Side-chain replacements in an antibody Fv directed at a Pseudoalteromonas DUF6957 family protein

Target, a DUF6957 family protein from Pseudoalteromonas: MKHNPFVASHFLLNGESVGLGCKDNSWHKLMRFCGELDPNLPVNVVKDWLWVNVKFDAVGQKFGPSYLIWSNNVIWSHDELPNVRSKLFVKCHKRCVFEAEDGFYILVGDGRLQDMRLIF

Starting Fv, with heavy (HC) and light (LC) chains each numbered sequentially: VH: QVQLQQSGPELEKPGASVKISCKASGYDFTKRFMNWVKQSHGKSLEWIGLIFPEFDDPSYNQKFRGKATLTVDKSSSTAYMDLLSLTSEDSAVYFCARFVGHTGSFLYWGSGTPVTVSS VL: DIELTQSPAIMSASPGEKVTMTCSASSSRYFMHWYQQKSGTSPKRWIYDISNLASGVPGRFSGSGSGNSYSLTISSVEAEDDATYYCQQAGLFYSTFGSGTKVEIK

The two are predicted to dock like this:
């Protein structure tokens, strides 16, 4: 979907540490955990990930959290993708499994907070 | 392209062990799960388990725990299955197989290794 | 444990007939797949994710189903369809197969 042609130009690139994620040697067990939660969703294993906080410039509208995972460092995915951009956040499990509408994102190591502002 | 080449037929006696192999080519062996499937007397298919070669990390169908042992040799892109304490019930064709996508459908299969256990 | 019950075990059909086989699953959590196997060969992926035809599978084949009941249909059988068809439910770390439906073309 094309929300706003200027979204990337307003993206803040500095970010604080998220303080979530798993160790490099434990993510294969988390793949098993994801399969037990929902075997119909794909699993992605990512490093150097961004926890993107999506902010809306909409008057009077309050909704639950709007988060995404972005990463250009994909350790493992079903389609050997060089990068991933998740759909919206559903739940975080075990402080390191980001469940999104489109699948699971296993977060290896720490990541950075990034704000993204959607302008309507 | 992707090929899974299995070792040849085995004839063994009860109580023995056998090790069968599956050599993979045409993809990054360490980054994809390798599965094993048993087919008894031409009709039944049973999933034995899988191994993720990068971590040498097998996972087994509970029915085959203690019967089958899955290992890999990453340098030769070869997966192995050991069958222990053979009985006539272990007589079957054994396939290696690789799924594609996230739903576990097996697109690639080896040609099968017949194992016969004579009493 | 997840069990798949395939029916019928064996069926006969004449060329041009419509054939339907079923696979009942104890769980609705997993994707359903189908394989064709001819005598002396490895299984071939035939239908995956309930209804997607694998590459090279003729358009006369279709898959359908939801919940606990799934079917494979051949709209007009041909002699080359003489084979055994297996259903499978699977995820990343789990797989189980049905007992098969043998289709004999007369």
């Amino acid at each position: 979907m094309k929300h706003n042609p200027f979204v990337a130009s307003h993206f803040l690139l500095n970010g604080e540490s998220v303080g979530l994620g798993c160790k490099d040697n434990s993510w294969h067990k988390l793949m098993r955990f994801c399969g037990e939660l929902d075997p119909n969703l794909p699993v992605n294993v990512v490093k150097d990930w961004l926890w993107v906080n999506v902010k809306f410039d909409a008057v009077g509208q309050k909704f639950g959290p709007s988060y995404l995972i972005w990463s250009n460092n994909v350790i493992w995915s079903h389609d050997e993708l060089p990068n991933v951009r998740s759909k919206l956040f559903v739940k975080c499990h075990k402080r390191c499994v980001f469940e999104a509408e489109d699948g699971f994102y296993i977060l290896v190591g720490d990541g950075r907070l990034q704000d993204m502002r959607l302008i309507f | 392209q992707v090929q899974l080449q299995q070792s040849g037929p085995e004839l063994e006696k009860p109580g023995a062990s056998v090790k069968i192999s599956c050599k993979a080519s045409g993809y990054d062996f360490t980054k994809r799960f390798m599965n094993w499937v048993k087919q008894s007397h031409g009709k039944s298919l049973e999933w034995i388990g899988l191994i993720f070669p990068e971590f040498d990390d097998p996972s087994y169908n509970q029915k085959f725990r203690g019967k089958a042992t899955l290992t890999v040799d990453k340098s030769s892109s070869t997966a192995y299955m050991d069958l222990l304490s053979l009985t006539s019930e272990d007589s079957a064709v054994y396939f290696c197989a690789r799924f594609v996508g996230h739903t576990g459908s097996f697109l690639y299969w080896g040609s099968g290794t017949p194992v016969t256990v004579s009493s | 444990d997840i069990e798949l019950t395939q029916s019928p075990a064996i069926m006969s059909a004449s060329p041009g007939e419509k054939v339907t086989m079923t696979c009942s699953a104890s769980s609705s959590r997993y994707f359903m797949h189908w394989y064709q196997q001819k005598s002396g060969t490895s299984p071939k992926r035939w239908i995956y994710d309930i209804s997607n035809l694998a590459s090279g599978v003729p358009g006369r084949f279709s898959g359908s189903g939801s919940g606990n009941s799934y079917s494979l249909t051949i709209s007009s059988v041909e002699a080359e369809d003489d084979a055994t068809y297996y259903c499978q439910q699977a995820g990343l770390f789990y797989s189980t197969f049905g007992s098969g439906t043998k289709v004999e073309i007369k």

All structures and binding effects described here were predicted by computation, and none was measured.

(1) The first mutant carried isoleucine in place of LC Arg29, which had hydrogen-bonded to the backbone of target Glu36 and Leu37 and, through its own backbone, to target Asn40. Taken on its own, the replacement was predicted to be about binding-neutral, and the starting design remained the current lead. Isoleucine made no persistent contact, and LC Tyr30 shifted from target Pro39 to Asn40. The arginine's hydrogen bonds thus seemed dispensable.

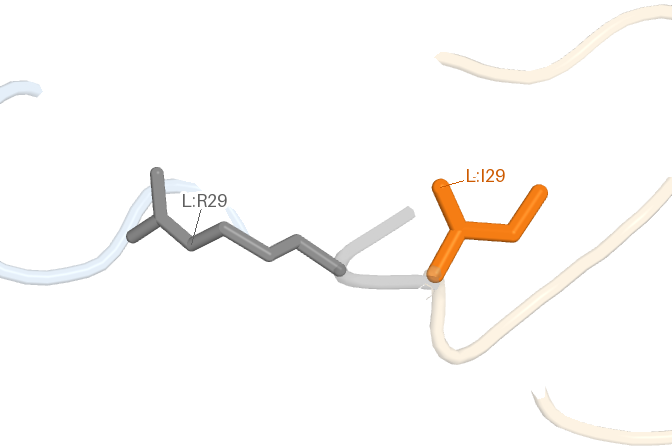
Isoleucine (orange) in place of LC Arg29 (gray), with the old binder superposed on the new pose and no target residue (otherwise blue) near enough to draw. Throughout, dashed lines are the polar contacts of just the one model drawn; some don't hold up in repeat predictions, and the text doesn't count them.

(2) Valine was introduced in place of LC Phe93, which had packed against target Met31 and Arg32. Judged against the current lead, it conferred diminished predicted binding and was not kept. Valine reached only target Arg32, suggesting that a short hydrophobic side chain could not span both residues as the ring had.

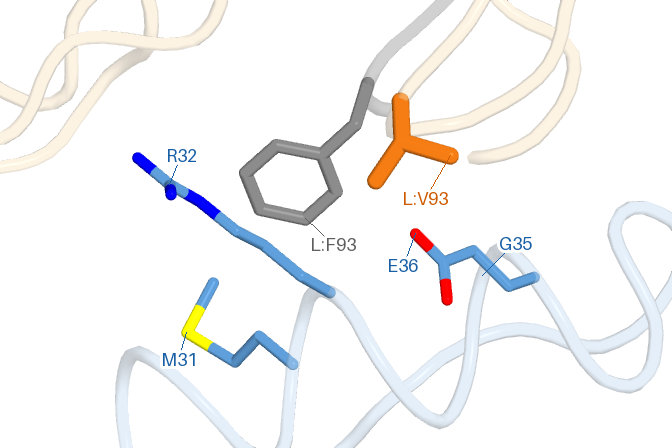
Valine in place of LC Phe93, with target Met31, Arg32, Gly35 and Glu36.

(3) This mutant combined isoleucine in place of LC Phe31, which had rested on target Asn40, with tyrosine in place of LC Phe93, which had covered target Met31 and Arg32. The pair was predicted to leave the Fv better able to bind, and the mutant became the current lead. Isoleucine only grazed target Asn40, tyrosine kept both ring contacts, and HC Lys31 gained packing against target Trp76. Tyrosine may suit a surface that is both hydrophobic and charged, but neither replacement could be credited alone.

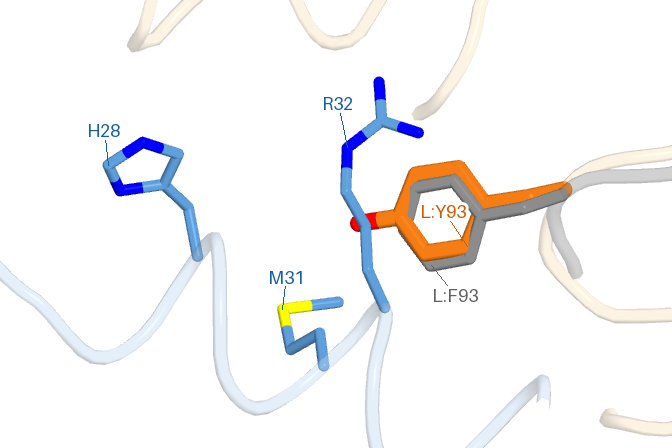
Tyrosine in place of LC Phe93, with target His28, Met31 and Arg32.

(4) Proline was tested in place of HC Phe33, whose ring had lain against target Met31. Predicted affinity went down, and phenylalanine was retained. Proline made no lasting contact, HC Phe52 exchanged target Trp27 for Met31, and LC Leu92 gained packing against target His78. These adjustments apparently did not make up for the missing ring, and proline may also have strained the loop.

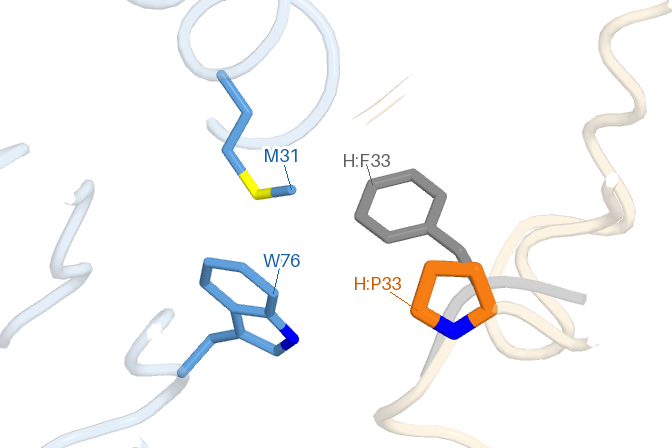
Proline in place of HC Phe33, with target Met31 and Trp76.

(5) Lysine was put in place of LC Arg29, which in the current lead lay against target Pro39. With lysine installed, the Fv was expected to prove a roughly equivalent binder, and the lead was unchanged. Lysine kept that contact and formed backbone-mediated hydrogen bonds with target Glu36 and Asn40. HC Phe52 and Asp57 gained contact with target His28, and the HC Gly101 backbone bonded to target His78. The added contacts brought no evident benefit.

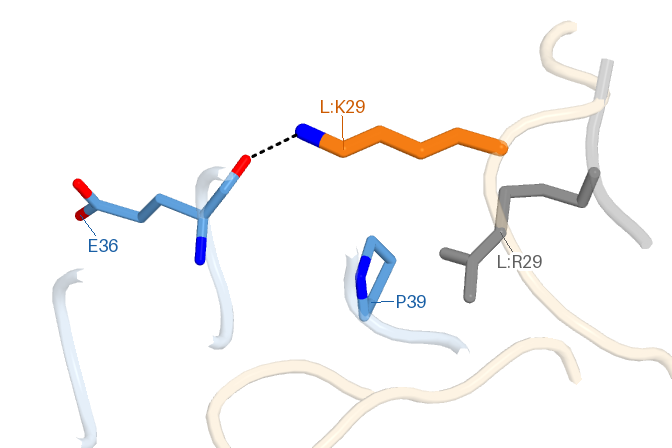
Lysine in place of LC Arg29, with target Glu36 and Pro39 and the old binder superposed on the new pose.

(6) Serine in place of HC Asp57 was paired with valine in place of LC Tyr30. The aspartate had formed a salt bridge with target Arg32, whereas the tyrosine had only brushed target Asn40. Taken together, the replacements were predicted to disfavor binding strongly, and both were dropped. The mutant could not be placed reliably on the target. Loss of the salt bridge was a plausible cause, although it was not isolated.

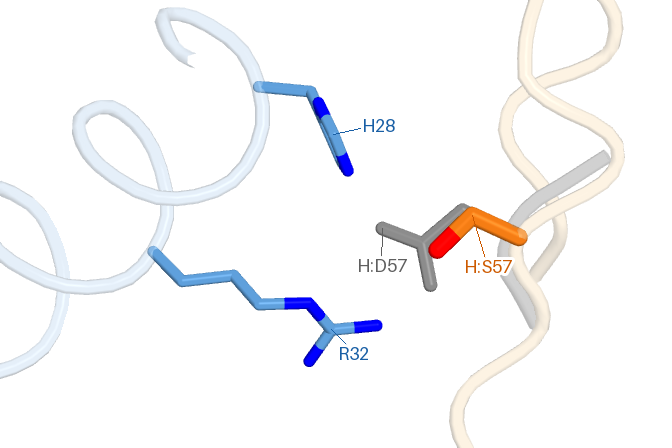
Serine in place of HC Asp57, with target His28 and Arg32 and the mutant superposed on the earlier design's pose.

(7) This mutant carried arginine in place of LC Tyr30 and glutamine in place of LC Ile31, both of which had made marginal contact with target Asn40. Judged against the current lead, the pair conferred essentially no change in computed binding and was not adopted. Arginine lay against target Pro39, while glutamine found no stable partner. This edge of the interface appeared to tolerate polar side chains.

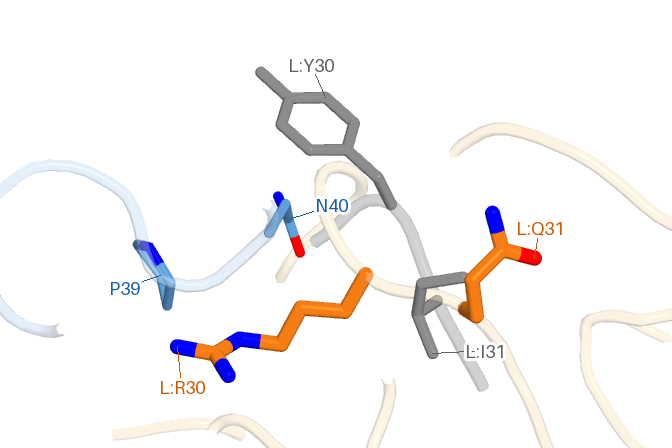
Arginine in place of LC Tyr30 and glutamine in place of LC Ile31, with target Pro39 and Asn40.

(8) Methionine was introduced in place of HC Phe52, which had packed against target Trp27 and Trp76. The replacement was predicted to leave the Fv less able to bind and was discarded. Methionine only skimmed the tryptophans, probably because a flexible chain covers them less well than a flat ring. A new salt bridge from HC Arg98 to target Glu80 and hydrogen bonds from HC His102 to target Asp79 apparently did not compensate.

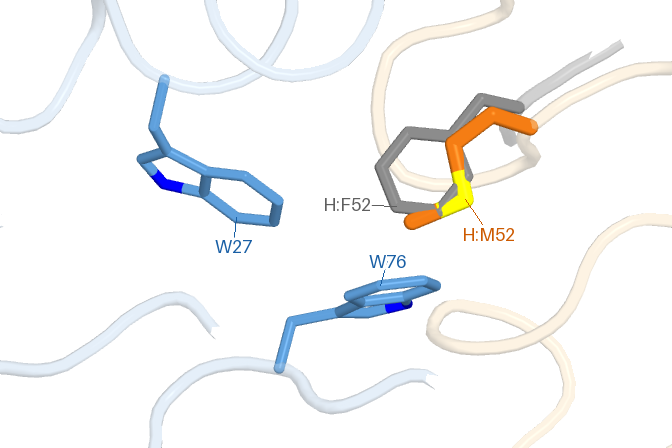
Methionine in place of HC Phe52, with target Trp27 and Trp76.

(9) Threonine was tested in place of HC Pro58, which had scarcely reached target Arg32. Predicted affinity went up, and this mutant became the current lead. The threonine backbone hydrogen-bonded to that arginine, HC Ser59 lost its own bond to it, and HC Asp57 gained packing against target His28. Removing the proline ring may have let the backbone settle into a more suitable position.

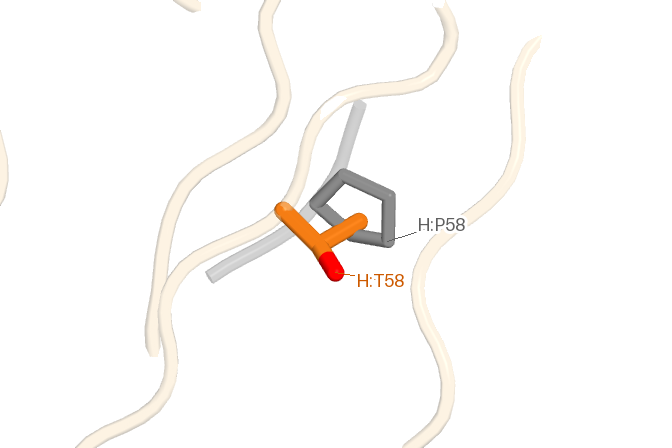
Threonine in place of HC Pro58, with no target residue near enough to draw.

(10) Leucine was put in place of HC Phe55, which had rested on target Trp27 and His28. With leucine installed, the Fv was expected to prove a markedly inferior binder, and phenylalanine was kept. Leucine still met both residues, but packing was lost between HC Lys31 and target Trp76, HC Phe33 and target Met31, and HC Asp57 and target His28. The ring may therefore have helped seat the surrounding HC loops.

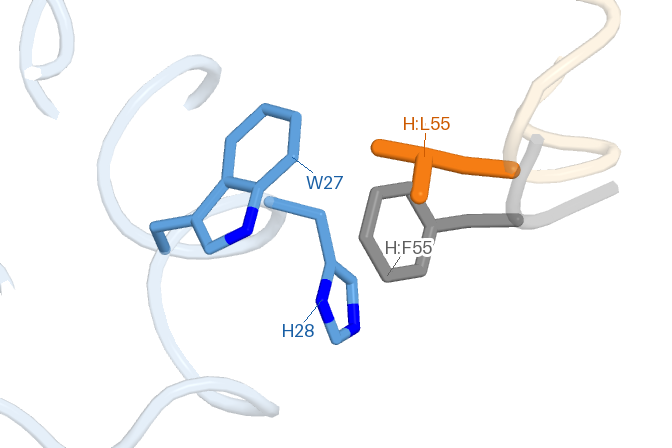
Leucine in place of HC Phe55, with target Trp27 and His28.

(11) Glutamate was introduced in place of LC Ser28, which had no persistent target contact. Taken on its own, the replacement appeared about binding-neutral in the predictions and was not carried forward. Glutamate likewise stayed clear of the target, which probably explained the tolerance. Elsewhere, HC Arg32 gained a salt bridge with target Glu80, and the HC Gly101 backbone bonded to target Asp79.

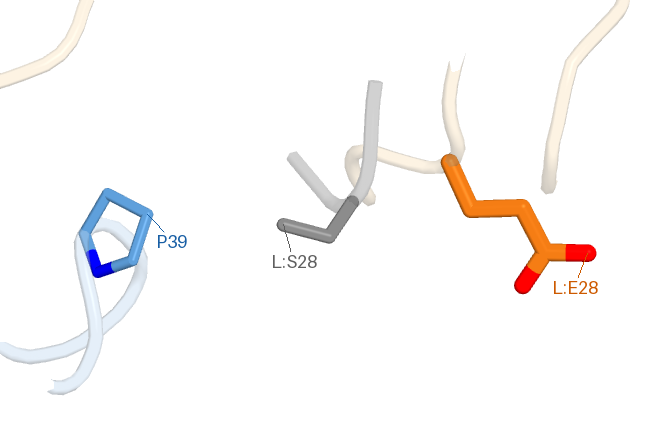
Glutamate in place of LC Ser28, with target Pro39.

(12) Glutamate in place of HC Ser59 was combined with phenylalanine in place of LC Tyr93. The serine had lightly touched target Arg32, and the tyrosine had covered target Met31 and Arg32. Judged against the current lead, the pair conferred greatly diminished predicted binding and was rejected. Glutamate formed a salt bridge with target Arg32 and phenylalanine kept both ring contacts, so the contacts did not explain the loss. A second acid near HC Asp57, the missing hydroxyl, or both may have been costly.

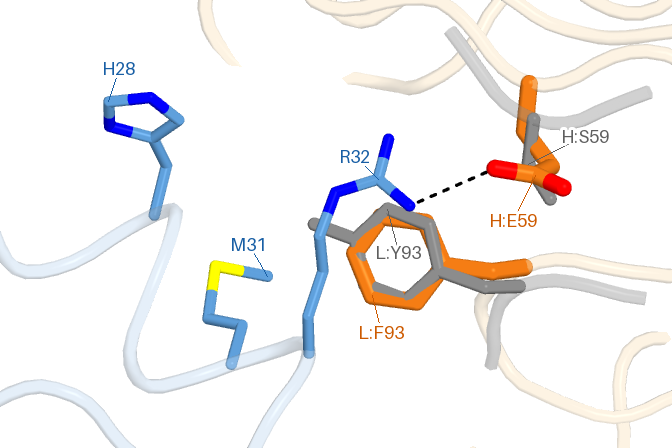
Phenylalanine in place of LC Tyr93 and glutamate in place of HC Ser59, with target His28, Met31 and Arg32.

(13) This mutant carried glycine in place of HC Arg32, which had hydrogen-bonded to the backbone of target Ser77, and glutamate in place of LC Tyr93, which had lain across target Met31 and Arg32. The pair was predicted to leave the Fv far less able to bind, and the current lead stood. No dependable model of the complex emerged. Greater HC loop flexibility, the lost hydrogen bond or a charge beside target Met31 could each have contributed.

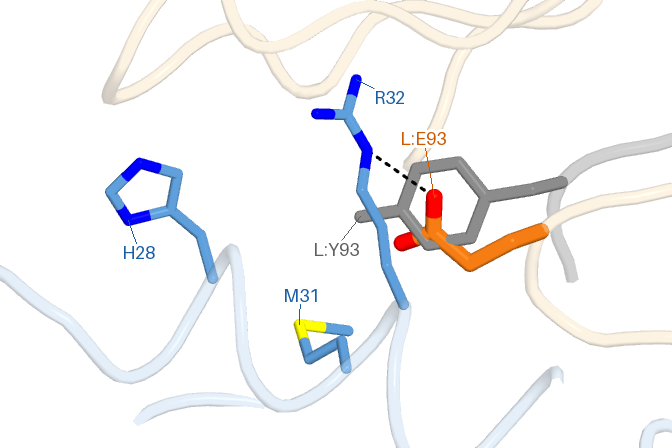
Glutamate in place of LC Tyr93, with target His28, Met31 and Arg32.

(14) Threonine in place of HC Ser59, which had grazed target Arg32, was paired with proline in place of HC Phe99, which had no lasting target contact. Predicted affinity went up, and the mutant became the current lead. Threonine hydrogen-bonded to target Arg32, while proline remained out of contact. Hydrogen bonds also appeared between the HC Gly101 backbone and target His78 and between LC Arg29 and the target Glu36 backbone, and LC Ile31 settled against target Asn40. The threonine's bond, stiffening of the third HC loop by proline, or both may have helped.

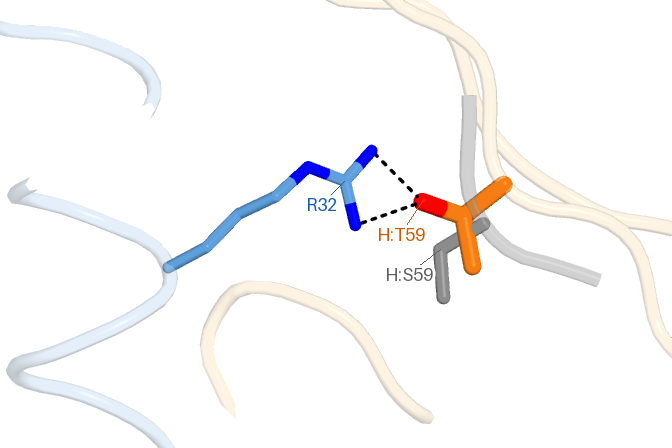
Threonine in place of HC Ser59, with target Arg32.

(15) Glycine in place of LC Tyr30, which had packed against target Pro39, was combined with serine in place of LC Tyr93, which had covered target Met31 and Arg32. With both installed, the Fv was expected to prove a much inferior binder, and neither was kept. Glycine merely brushed target Asn40, and serine hardly reached target Arg32. HC Phe52 lost contact with target His28 and Met31, and LC Arg29 lost its bond to target Glu36. Removal of the LC 93 ring was a likely contributor, given mutant 2, although the glycine may also have mattered.

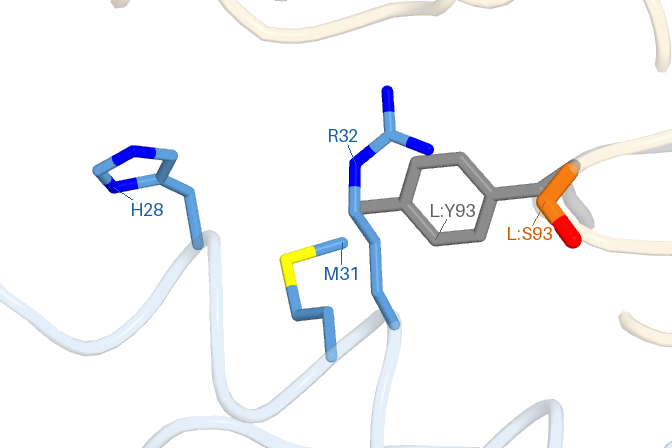
Serine in place of LC Tyr93, with target His28, Met31 and Arg32.

The best design overall was mutant 14, which had accumulated LC Ile31 and Tyr93 and HC Thr58, Thr59 and Pro99. It was predicted to bind far better than the starting Fv, and its interface was modelled with confidence.

Final sequence: VH: QVQLQQSGPELEKPGASVKISCKASGYDFTKRFMNWVKQSHGKSLEWIGLIFPEFDDTTYNQKFRGKATLTVDKSSSTAYMDLLSLTSEDSAVYFCARPVGHTGSFLYWGSGTPVTVSS VL: DIELTQSPAIMSASPGEKVTMTCSASSSRYIMHWYQQKSGTSPKRWIYDISNLASGVPGRFSGSGSGNSYSLTISSVEAEDDATYYCQQAGLYYSTFGSGTKVEIK

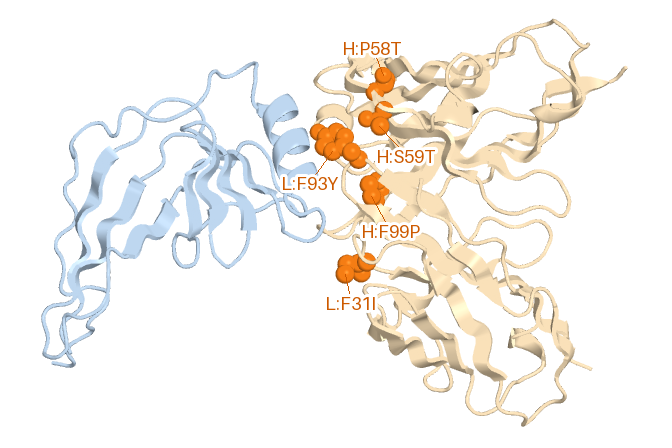
The final complex, with the target pale blue, the binder pale orange and side chains that differ from the start shown as orange spheres.

Overall, the predictions favored aromatic cover for the target helix bearing Trp27, His28, Met31 and Arg32, and for nearby target Trp76. HC Phe33, Phe52 and Phe55 and LC Tyr93 supplied it, and a lone non-aromatic replacement at each position lowered predicted binding. Around target Arg32, the favored arrangement was one acid, HC Asp57, followed by neutral threonines at HC 58 and 59. HC Lys31, Arg32, Gly101 and His102 and LC Leu92 engaged the target loop from Trp76 to His78, although none was tested alone. LC 28 to 31 accepted several replacements with little predicted effect, and LC Ile31, LC Tyr93, HC Thr59 and HC Pro99 were favored only as members of pairs. The predictions argued against trading the central rings for smaller or more flexible side chains and, from paired replacements only, against removing HC Asp57 or HC Arg32 or adding an acid at HC 59.